# Designing an antibody against a bacterial surface antigen domain

How can an antibody hold a surface where charged, flexible side chains lie among aromatic rings and small hydrophobic groups? Charges need partners or water, while nonpolar patches reward close packing. This is the problem posed by our target, a surface antigen domain-containing protein from an Alphaproteobacteria bacterium.

Target sequence: MFKKLLVVSLLSFPFPGAIAAEGTGNAANDHILSLSREEQAKLLTKGIKGCEGEAPFAMGVTTSGKAKGYAYWSVRCKDGRSFAVQITPKSQASAVDCRALEGTGRECFKKF

Starting antibody Fv: VH: QVQLQQSGAELVKPGASVKLSCKASGYEFIEYPINWVRQRPEQGLEWIGWIYDLYDETQYNEKFKGKATLTTDTSSSTAYMQLSRLTSEDSAVYFCARLNFNSGFDYWGQGTLVTVSA VL: DIVMTQSPATLSVTPGDRVSLSCRASQSIKTFVHWYQQKSHESPRLLIKYATELHSGIPSRFSGSGSGSDFTLSINSVEPEDVGVYYCQNAKDGKFTFGAGTKLELK

Structure prediction before any mutation:
């Protein structure tokens, strides 16, 4: 019972209704892009414990190499936390606290 | 079940090179950096560097630049570390470990003993 | 580079003792510290992440505290199986350097 409510910061969850889009290889990201900003924030933070999401930001989709089709979003929680959310071509989502990106050359809330 | 399986012990001569392997299973190999850590006899852990296969990125501890070279083979989910110009000071156990950005080094290989002996 | 300084180098204890292990960073690293335990002839294992968060499967007698440059790992009642070496690790800026370790041993 309680273990179903314990959500770790690295989460994978399927996105509802996604169909693979031709040309991008990331149907989940195409679906998220079609949503309102409020719906984007809610969906992007669904697996983040205690996060009421806001300020979704599409950082971009990697277009070449091994990372082709990997999409990245930033999102803020009302409690002050911020996350980068990776959406894989296999429609898996995972979130990393933006603080973990310090010094890595990647930056939340910035297009790449 | 995440697992990192390292190659077997090495006995080598001073001045030689050795290439150690770390085979990953049970997760998407390219999405997590692989770190390498040295532990000399009766001593602590020394971080060597990491390789992030997804982006072809590496980071090295300055102490190990020129000594260690990190590579991957994506198709076999295997990370490699080549150690060059070995001396007796390089005799150690070498671990690989998976970096989870939210947690740290959450899975470790069993270690590979390298012995450099004349 | 950020230097992690651990003290004491060795700590001799009796089962049931409450112990604290110190780790100091040469500059502020916020809460970007992880702690590992290494038992004799074993690989290290992750205990505490981001200074205070207990890793899955780690006994609740372990806890972490601190932020900035001073960090503490605590064991509220030492068990015989806790013998080993404890390492703190910088987790800031992608350079994952370790402290020299604190050896925990039984009297």
């Amino acid at each position: 019972m309680f273990k179903k409510l314990l959500v770790v910061s690295l989460l994978s969850f399927p996105f509802p209704g996604a169909i693979a889009a031709e040309g991008t290889g990331n149907a989940a990201n195409d679906h998220i892009l079609s949503l309102s900003r409020e719906e984007q924030a809610k969906l992007l933070t669904k697996g983040i414990k205690g996060c009421e999401g806001e300020a979704p930001f599409a950082m971009g989709v990697t277009t070449s190499g091994k990372a082709k089709g990997y999409a990245y979003w930033s999102v803020r929680c009302k409690d002050g936390r911020s996350f980068a959310v990776q959406i894989t071509p296999k429609s898996q989502a995972s979130a990393v606290d933006c603080r973990a990106l310090e010094g890595t050359g990647r930056e939340c809330f910035k297009k790449f | 079940q995440v697992q990192l399986q390292q190659s077997g012990a090495e006995l080598v001569k001073p001045g030689a090179s050795v290439k150690l392997s770390c085979k990953a299973s049970g997760y998407e190999f390219i999405e997590y950096p692989i770190n390498w850590v040295r532990q000399r006899p009766e001593q602590g852990l020394e971080w060597i560097g990491w390789i992030y296969d997804l982006y072809d990125e590496t980071q090295y501890n300055e102490k190990f630049k020129g000594k260690a070279t990190l590579t991957t083979d994506t198709s076999s989910s295997t990370a490699y570390m080549q150690l060059s110009r070995l001396t007796s000071e390089d005799s150690a156990v070498y671990f690989c470990a998976r970096l989870n950005f939210n947690s740290g080094f959450d899975y470790w290989g069993q270690g590979t003993l390298v012995t450099v002996s004349a | 580079d950020i230097v992690m300084t651990q003290s004491p180098a060795t700590l001799s204890v009796t089962p049931g003792d409450r112990v604290s292990l110190s780790c100091r960073a040469s500059q502020s690293i916020k809460t970007f510290v992880h702690w590992y335990q290494q038992k004799s002839h074993e690989s290290p294992r992750l205990l505490i992440k981001y200074a205070t968060e207990l890793h899955s499967g780690i006994p609740s007698r372990f806890s972490g505290s601190g932020s900035g440059s001073d960090f503490t790992l605590s064991i509220n009642s030492v068990e015989p199986e806790d013998v080993g070496v404890y390492y703190c690790q910088n987790a800031k800026d992608g350079k994952f350097t370790f402290g020299a370790g604190t050896k925990l041993e039984l009297k």

All structures and binding effects here are computed, not measured. Antibody residues are marked HC (heavy chain) or LC (light chain) and numbered sequentially along each chain; unmarked residues belong to the target. Each round mutates the template, meaning the best design so far, and is judged against it.

## The Y70 patch and the CDR3 loops

In round 1, the variant with HC E31→M, HC S103→G and LC D93→N is predicted to bind much worse. No reliable pose emerges. In the template, HC E31 in CDR-H1 packs against Y70 and hydrogen-bonds to it, HC S103 makes no steady contact, and LC D93 lies against G103. Methionine may be a poor replacement for that polar partner, but the mutations share the blame.

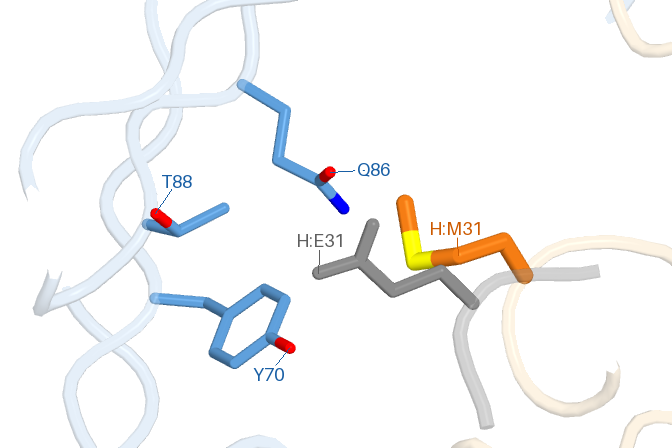
HC E31→M near Y70, Q86 and T88, with the old side chain gray, the new one orange and target residues blue. Throughout, dashed lines are the polar contacts of just the one model drawn; only those that persist from model to model count as bonds in the text.

Round 2 tests LC D93→N alone, and it leaves predicted binding basically where it was. This CDR-L3 aspartate sits near the like charge of E102, whereas asparagine only grazes E102 and G103. Relieved repulsion may offset lost packing. The template stays, and round 1's loss probably involves its HC mutations.

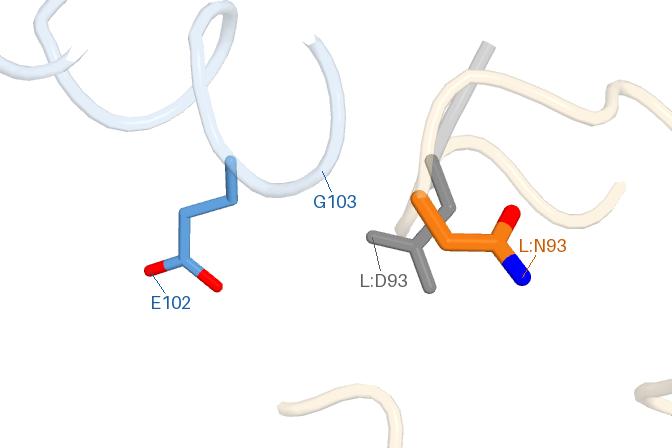
LC D93→N beside E102 and G103.

In round 3, the HC F101→Y substitution sharply reduces predicted affinity. The CDR-H3 phenylalanine rests on V96, and the tyrosine variant cannot be placed with confidence. A hydroxyl may be hard to accommodate against this nonpolar surface.

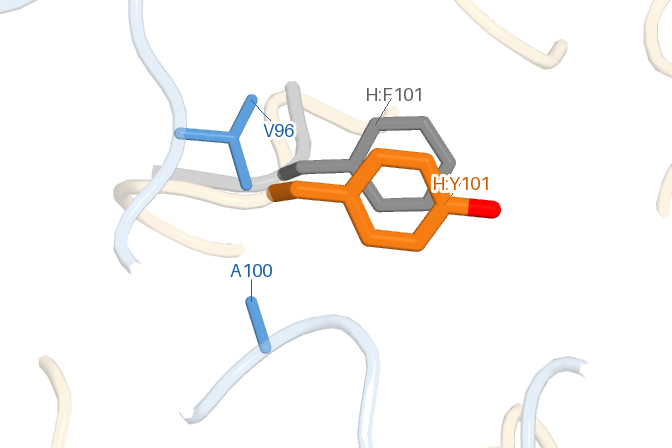
HC F101→Y near V96 and A100.

Round 4 models HC N102→D, which appears to impair binding severely. The asparagine hydrogen-bonds to the backbone of A95; with aspartate, the pose is uncertain. A likely reason is that an amide can donate to a backbone carbonyl, while a carboxylate cannot.

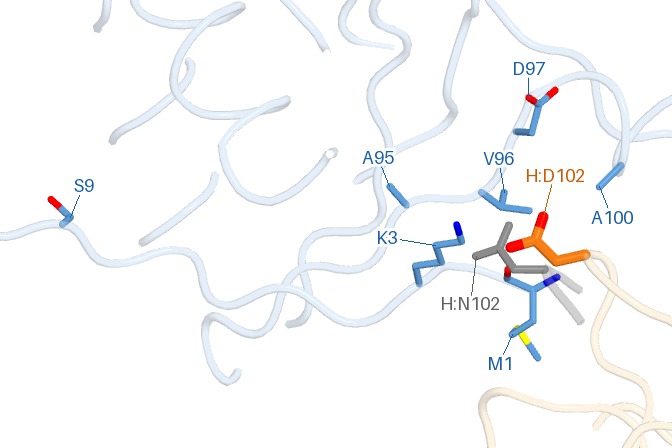
HC N102→D near A95, V96, D97 and A100.

## CDR-H2 at K66

Round 5 alters the binder by HC D53→N, and its predicted grip loosens greatly. The aspartate forms a salt bridge with K66, alongside packing and a backbone hydrogen bond. The variant has no dependable pose. Since asparagine keeps nearly the same shape, the charge is probably what matters.

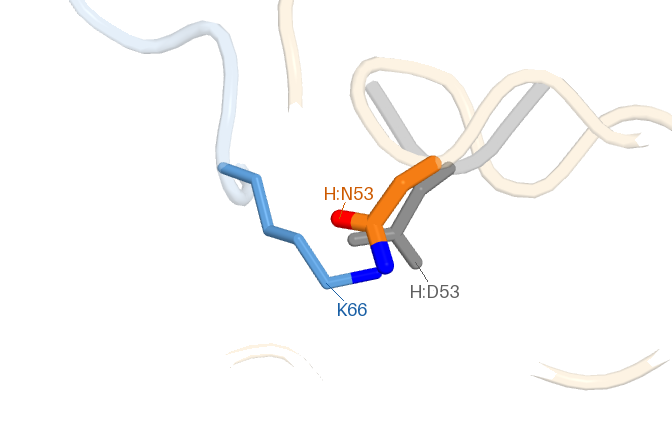
HC D53→N beside K66.

## CDR-H3 and the light chain

In round 6, the LC A91→V variant is predicted to bind better. Neither side chain at this CDR-L3 position steadily touches the target, so contacts do not explain the gain. Valine might brace the neighboring loops. This becomes the template.

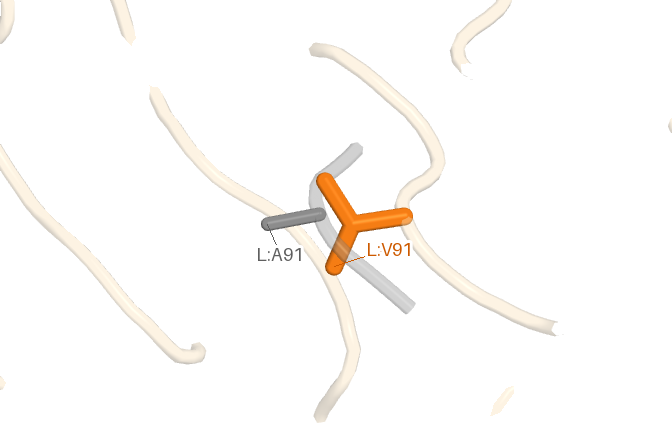
LC A91→V, with no target residue close enough to draw.

Round 7 combines HC N100→F, LC H55→E and LC F96→Y, which together push predicted binding upward. Where HC N100 had no steady contact, phenylalanine packs on the strand residues Q86, S94 and V96. Neither LC position engages the target before or after.

The pose also shifts. HC F101 gains A100 and L101, and HC L54 reaches K66, while HC N102 gives up the A95 and D97 backbone and LC K30 loses its salt bridge to E102. Broader hydrophobic burial is a plausible cause, though no mutation is isolated. All three enter the template.

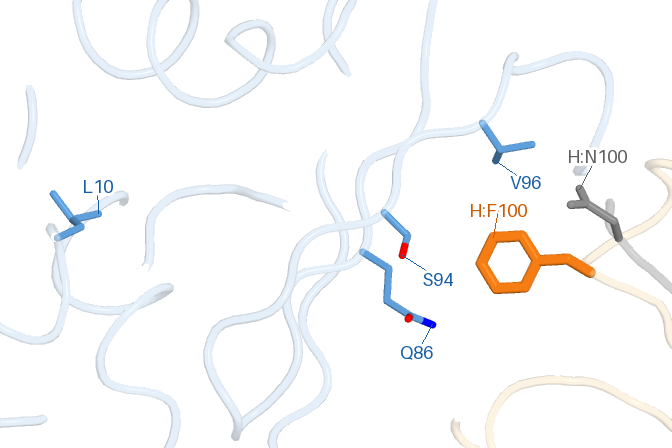
HC N100→F near Q86, S94 and V96.

In round 8, the LC E53→Q substitution greatly lowers predicted affinity. This CDR-L2 glutamate forms a salt bridge with R99, which glutamine hardly reaches. New contacts between LC Y50 and A100 do not compensate, suggesting that R99 needs a charged partner.

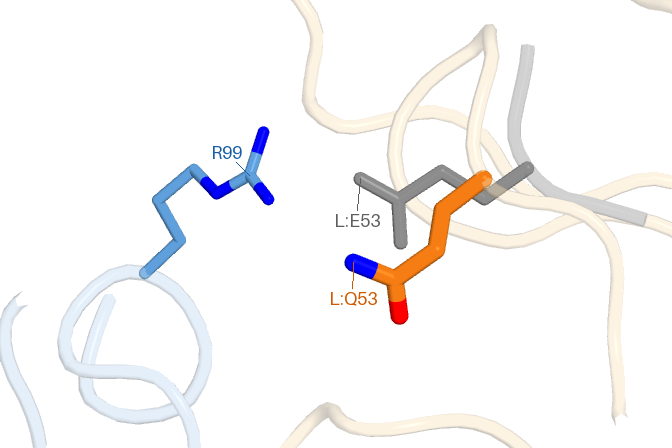
LC E53→Q beside R99.

Round 9 models HC E31→M, HC F100→N and LC K92→Y, and the set appears to impair binding. HC M31 packs on Q86 in place of the glutamate's contacts with Y70, and HC N100 leaves the strand patch uncovered. In CDR-L3, LC Y92 still packs on E102 but lacks the lysine's salt bridge.

In the shifted pose, HC E57 pairs with R106 and HC N102 returns to A95 and D97, but HC E28 loses its salt bridge to K90. With so much changing, no single cause can be assigned.

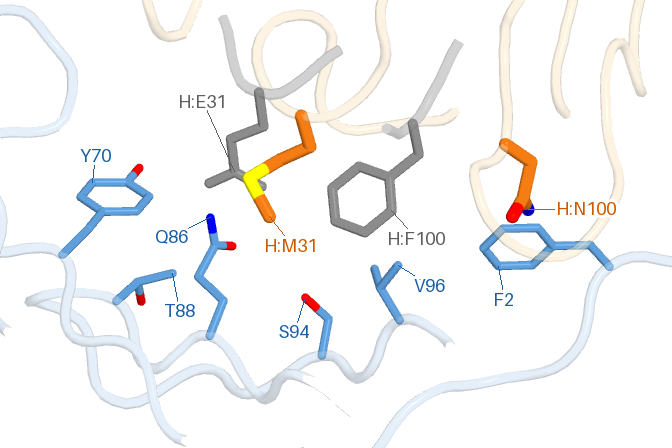
HC E31→M and HC F100→N near Y70, Q86, S94 and V96.

## CDR-H2 and the aromatic contacts

Round 10 changes the binder by HC D53→Y, loosening its predicted grip. Tyrosine packs on K66, but the salt bridge and backbone hydrogen bond disappear, as does the hydrogen bond from framework residue HC T74 to K66. Together with round 5, this suggests that neither a neutral amide nor a ring replaces the charge.

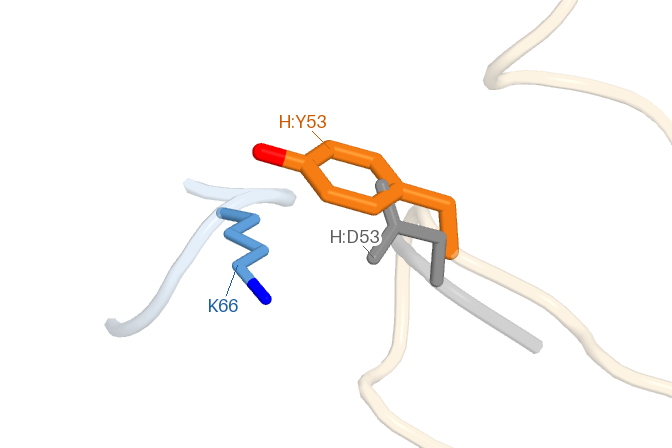
HC D53→Y beside K66.

In round 11, the variant carrying HC Y55→F, HC F100→Y and LC F32→V is expected to bind far worse. It yields no trustworthy pose. The mutations remove the hydroxyl that bonds HC Y55 to Y72, add one at the V96 patch, and shrink the CDR-L1 side chain lying on R99 and E102. Any of these could contribute.

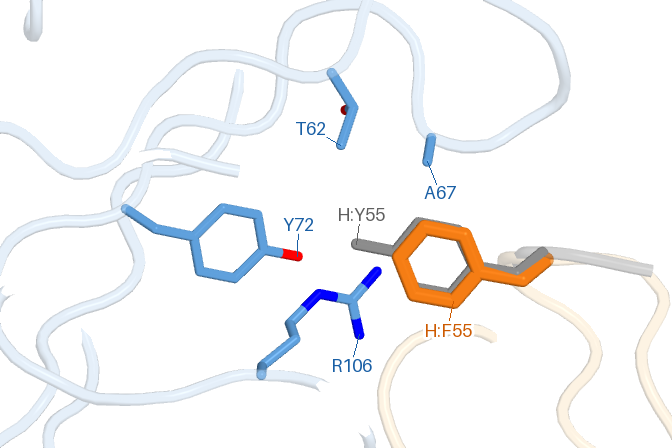
HC Y55→F near A67, Y72 and R106.

In round 12, HC F101→M drives predicted binding steeply downward. Phenylalanine spans V96, A100, L101 and T104, while methionine keeps only V96 and A100. The pose moves, HC F100 leaves S94, and HC N102 loses the R99 backbone. Taken with round 3, the site seems to want a ring that is both broad and nonpolar.

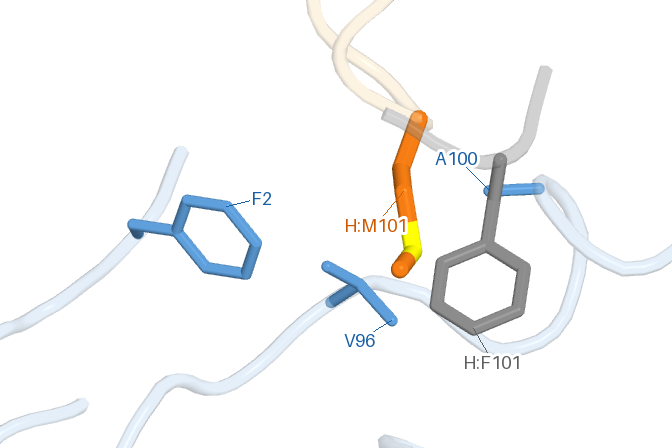
HC F101→M near V96 and A100, with the old binder laid onto the new pose.

In round 13, the HC L54→H substitution strongly reduces predicted affinity. Leucine packs on K66, A67 and Y70. Histidine keeps the latter two and gains hydrogen bonds to Y72 and the A67 backbone. However, HC E28 loses K90, HC E31 loses its hydrogen bond to Y70, and HC D53 loses its backbone bond to K66. A polar ring here may unsettle its neighbors.

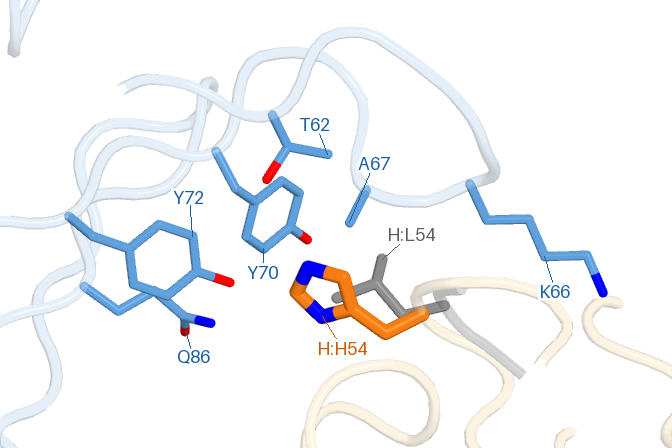
HC L54→H among K66, A67, Y70 and Y72.

## The edges of the central patch

Round 14 models HC Y55→D, HC N102→L and LC G94→S, which appear to impair binding drastically. The complex has no well-defined pose. In the template, HC Y55 touches A67 and Y72, LC G94 skims G103, and HC N102 hydrogen-bonds to the backbone of R99, A100 and E102. Leucine's side chain cannot form hydrogen bonds, which makes it a suspect, although it is not tested alone.

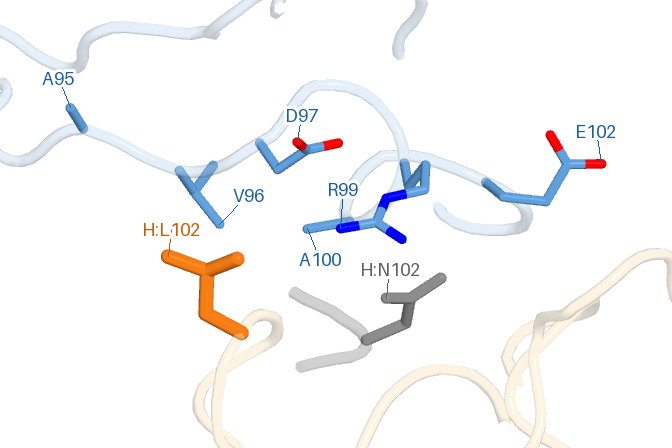
HC N102→L near R99, A100 and E102, with the variant laid onto the earlier design's pose.

Round 15 alters the binder by LC K92→H, and its modeled grip weakens. Lysine packs on E102 and pairs with its charge; histidine makes no steady contact. Being shorter and mostly neutral, it presumably cannot supply the salt bridge, which tyrosine also lacks in round 9.

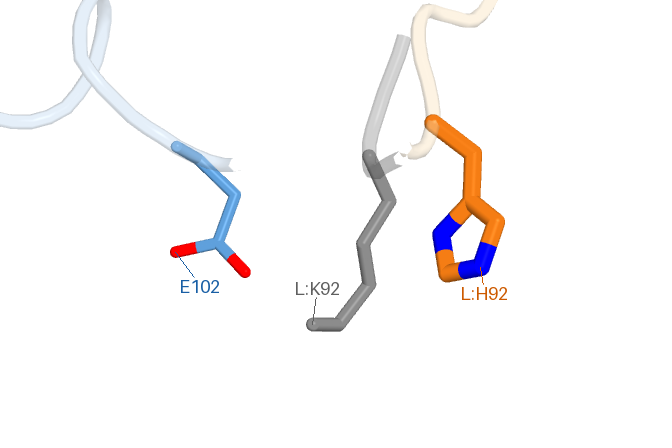
LC K92→H beside E102.

## CDR-H2 around A67 and Y72

In round 16, the HC L54→Q variant is predicted to bind much worse. Glutamine keeps A67 and hydrogen-bonds to Y72, but abandons the packing on K66 and Y70. As with histidine, the hydrogen bonds from HC E31 to Y70 and from HC D53 to K66 vanish. Both results suggest that nonpolar packing is worth more here than an added hydrogen bond.

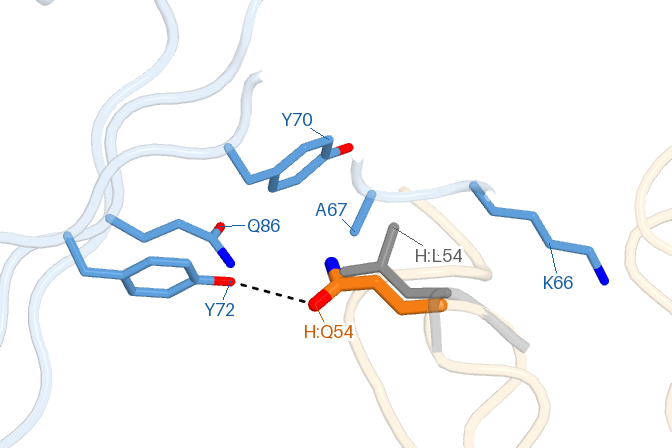
HC L54→Q among K66, A67, Y70 and Y72.

In round 17, HC Y55→R pushes predicted binding upward. Tyrosine's packing on A67 and hydrogen bond to Y72 are lost, and arginine sits near the like charge of R106. The pose shifts, also costing the HC D53 backbone bond and the HC L54 packing at K66. These contacts do not explain the gain, but the mutation is carried forward.

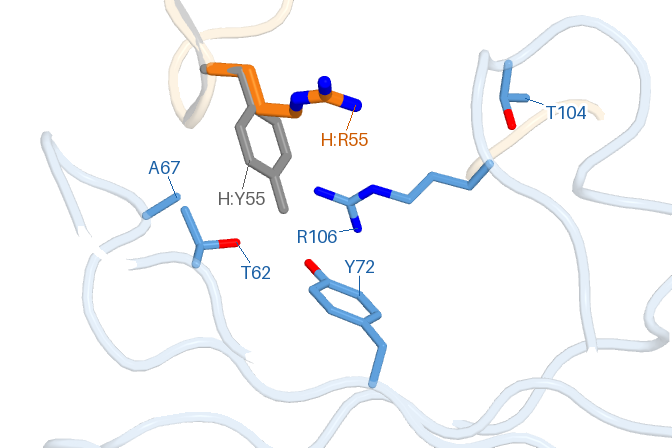
HC Y55→R near A67, Y72 and R106.

## The whole interface

The best design overall carries HC Y55→R, HC N100→F, LC H55→E, LC A91→V and LC F96→Y. It is predicted to bind far better than the starting antibody, with a confidently modeled interface.

Final Fv: VH: QVQLQQSGAELVKPGASVKLSCKASGYEFIEYPINWVRQRPEQGLEWIGWIYDLRDETQYNEKFKGKATLTTDTSSSTAYMQLSRLTSEDSAVYFCARLFFNSGFDYWGQGTLVTVSA VL: DIVMTQSPATLSVTPGDRVSLSCRASQSIKTFVHWYQQKSHESPRLLIKYATELESGIPSRFSGSGSGSDFTLSINSVEPEDVGVYYCQNVKDGKYTFGAGTKLELK

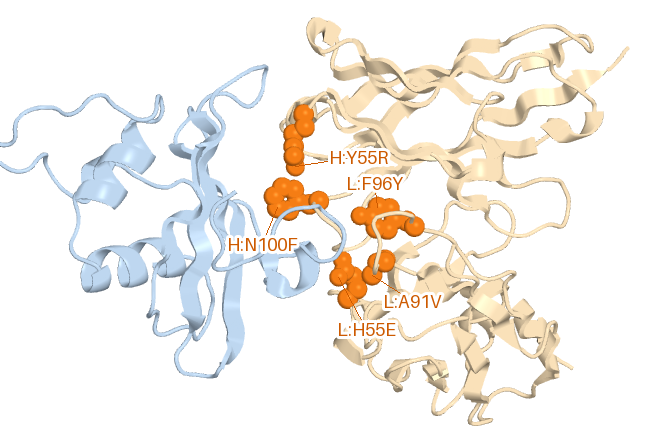
The final complex, with the target pale blue, the binder pale orange and side chains that differ from the start as orange spheres.

The predictions favor a hydrophobic center surrounded by matched charges. Phenylalanine at HC 101 covers V96, A100, L101 and T104, and another at HC 100, supported only by combined mutations, covers Q86, S94 and V96. Asparagine suits HC 102, against the target backbone, and leucine suits HC 54, against A67 and Y70.

Around this center, the models favor aspartate at HC 53 for K66, glutamate at LC 53 for R99, and lysine at LC 92 for E102. HC E28 at K90, HC D56 at K66, HC E31 at Y70 and LC F32 at R99 also persist, though none is tested alone. LC V91 and HC R55 are favored for reasons the contacts leave open.

The changes to avoid, on these predictions, are neutralizing the charges at HC 53, LC 53 or LC 92, putting polar residues at HC 54, placing a carboxylate at HC 102, and trading the HC 101 ring for tyrosine or methionine.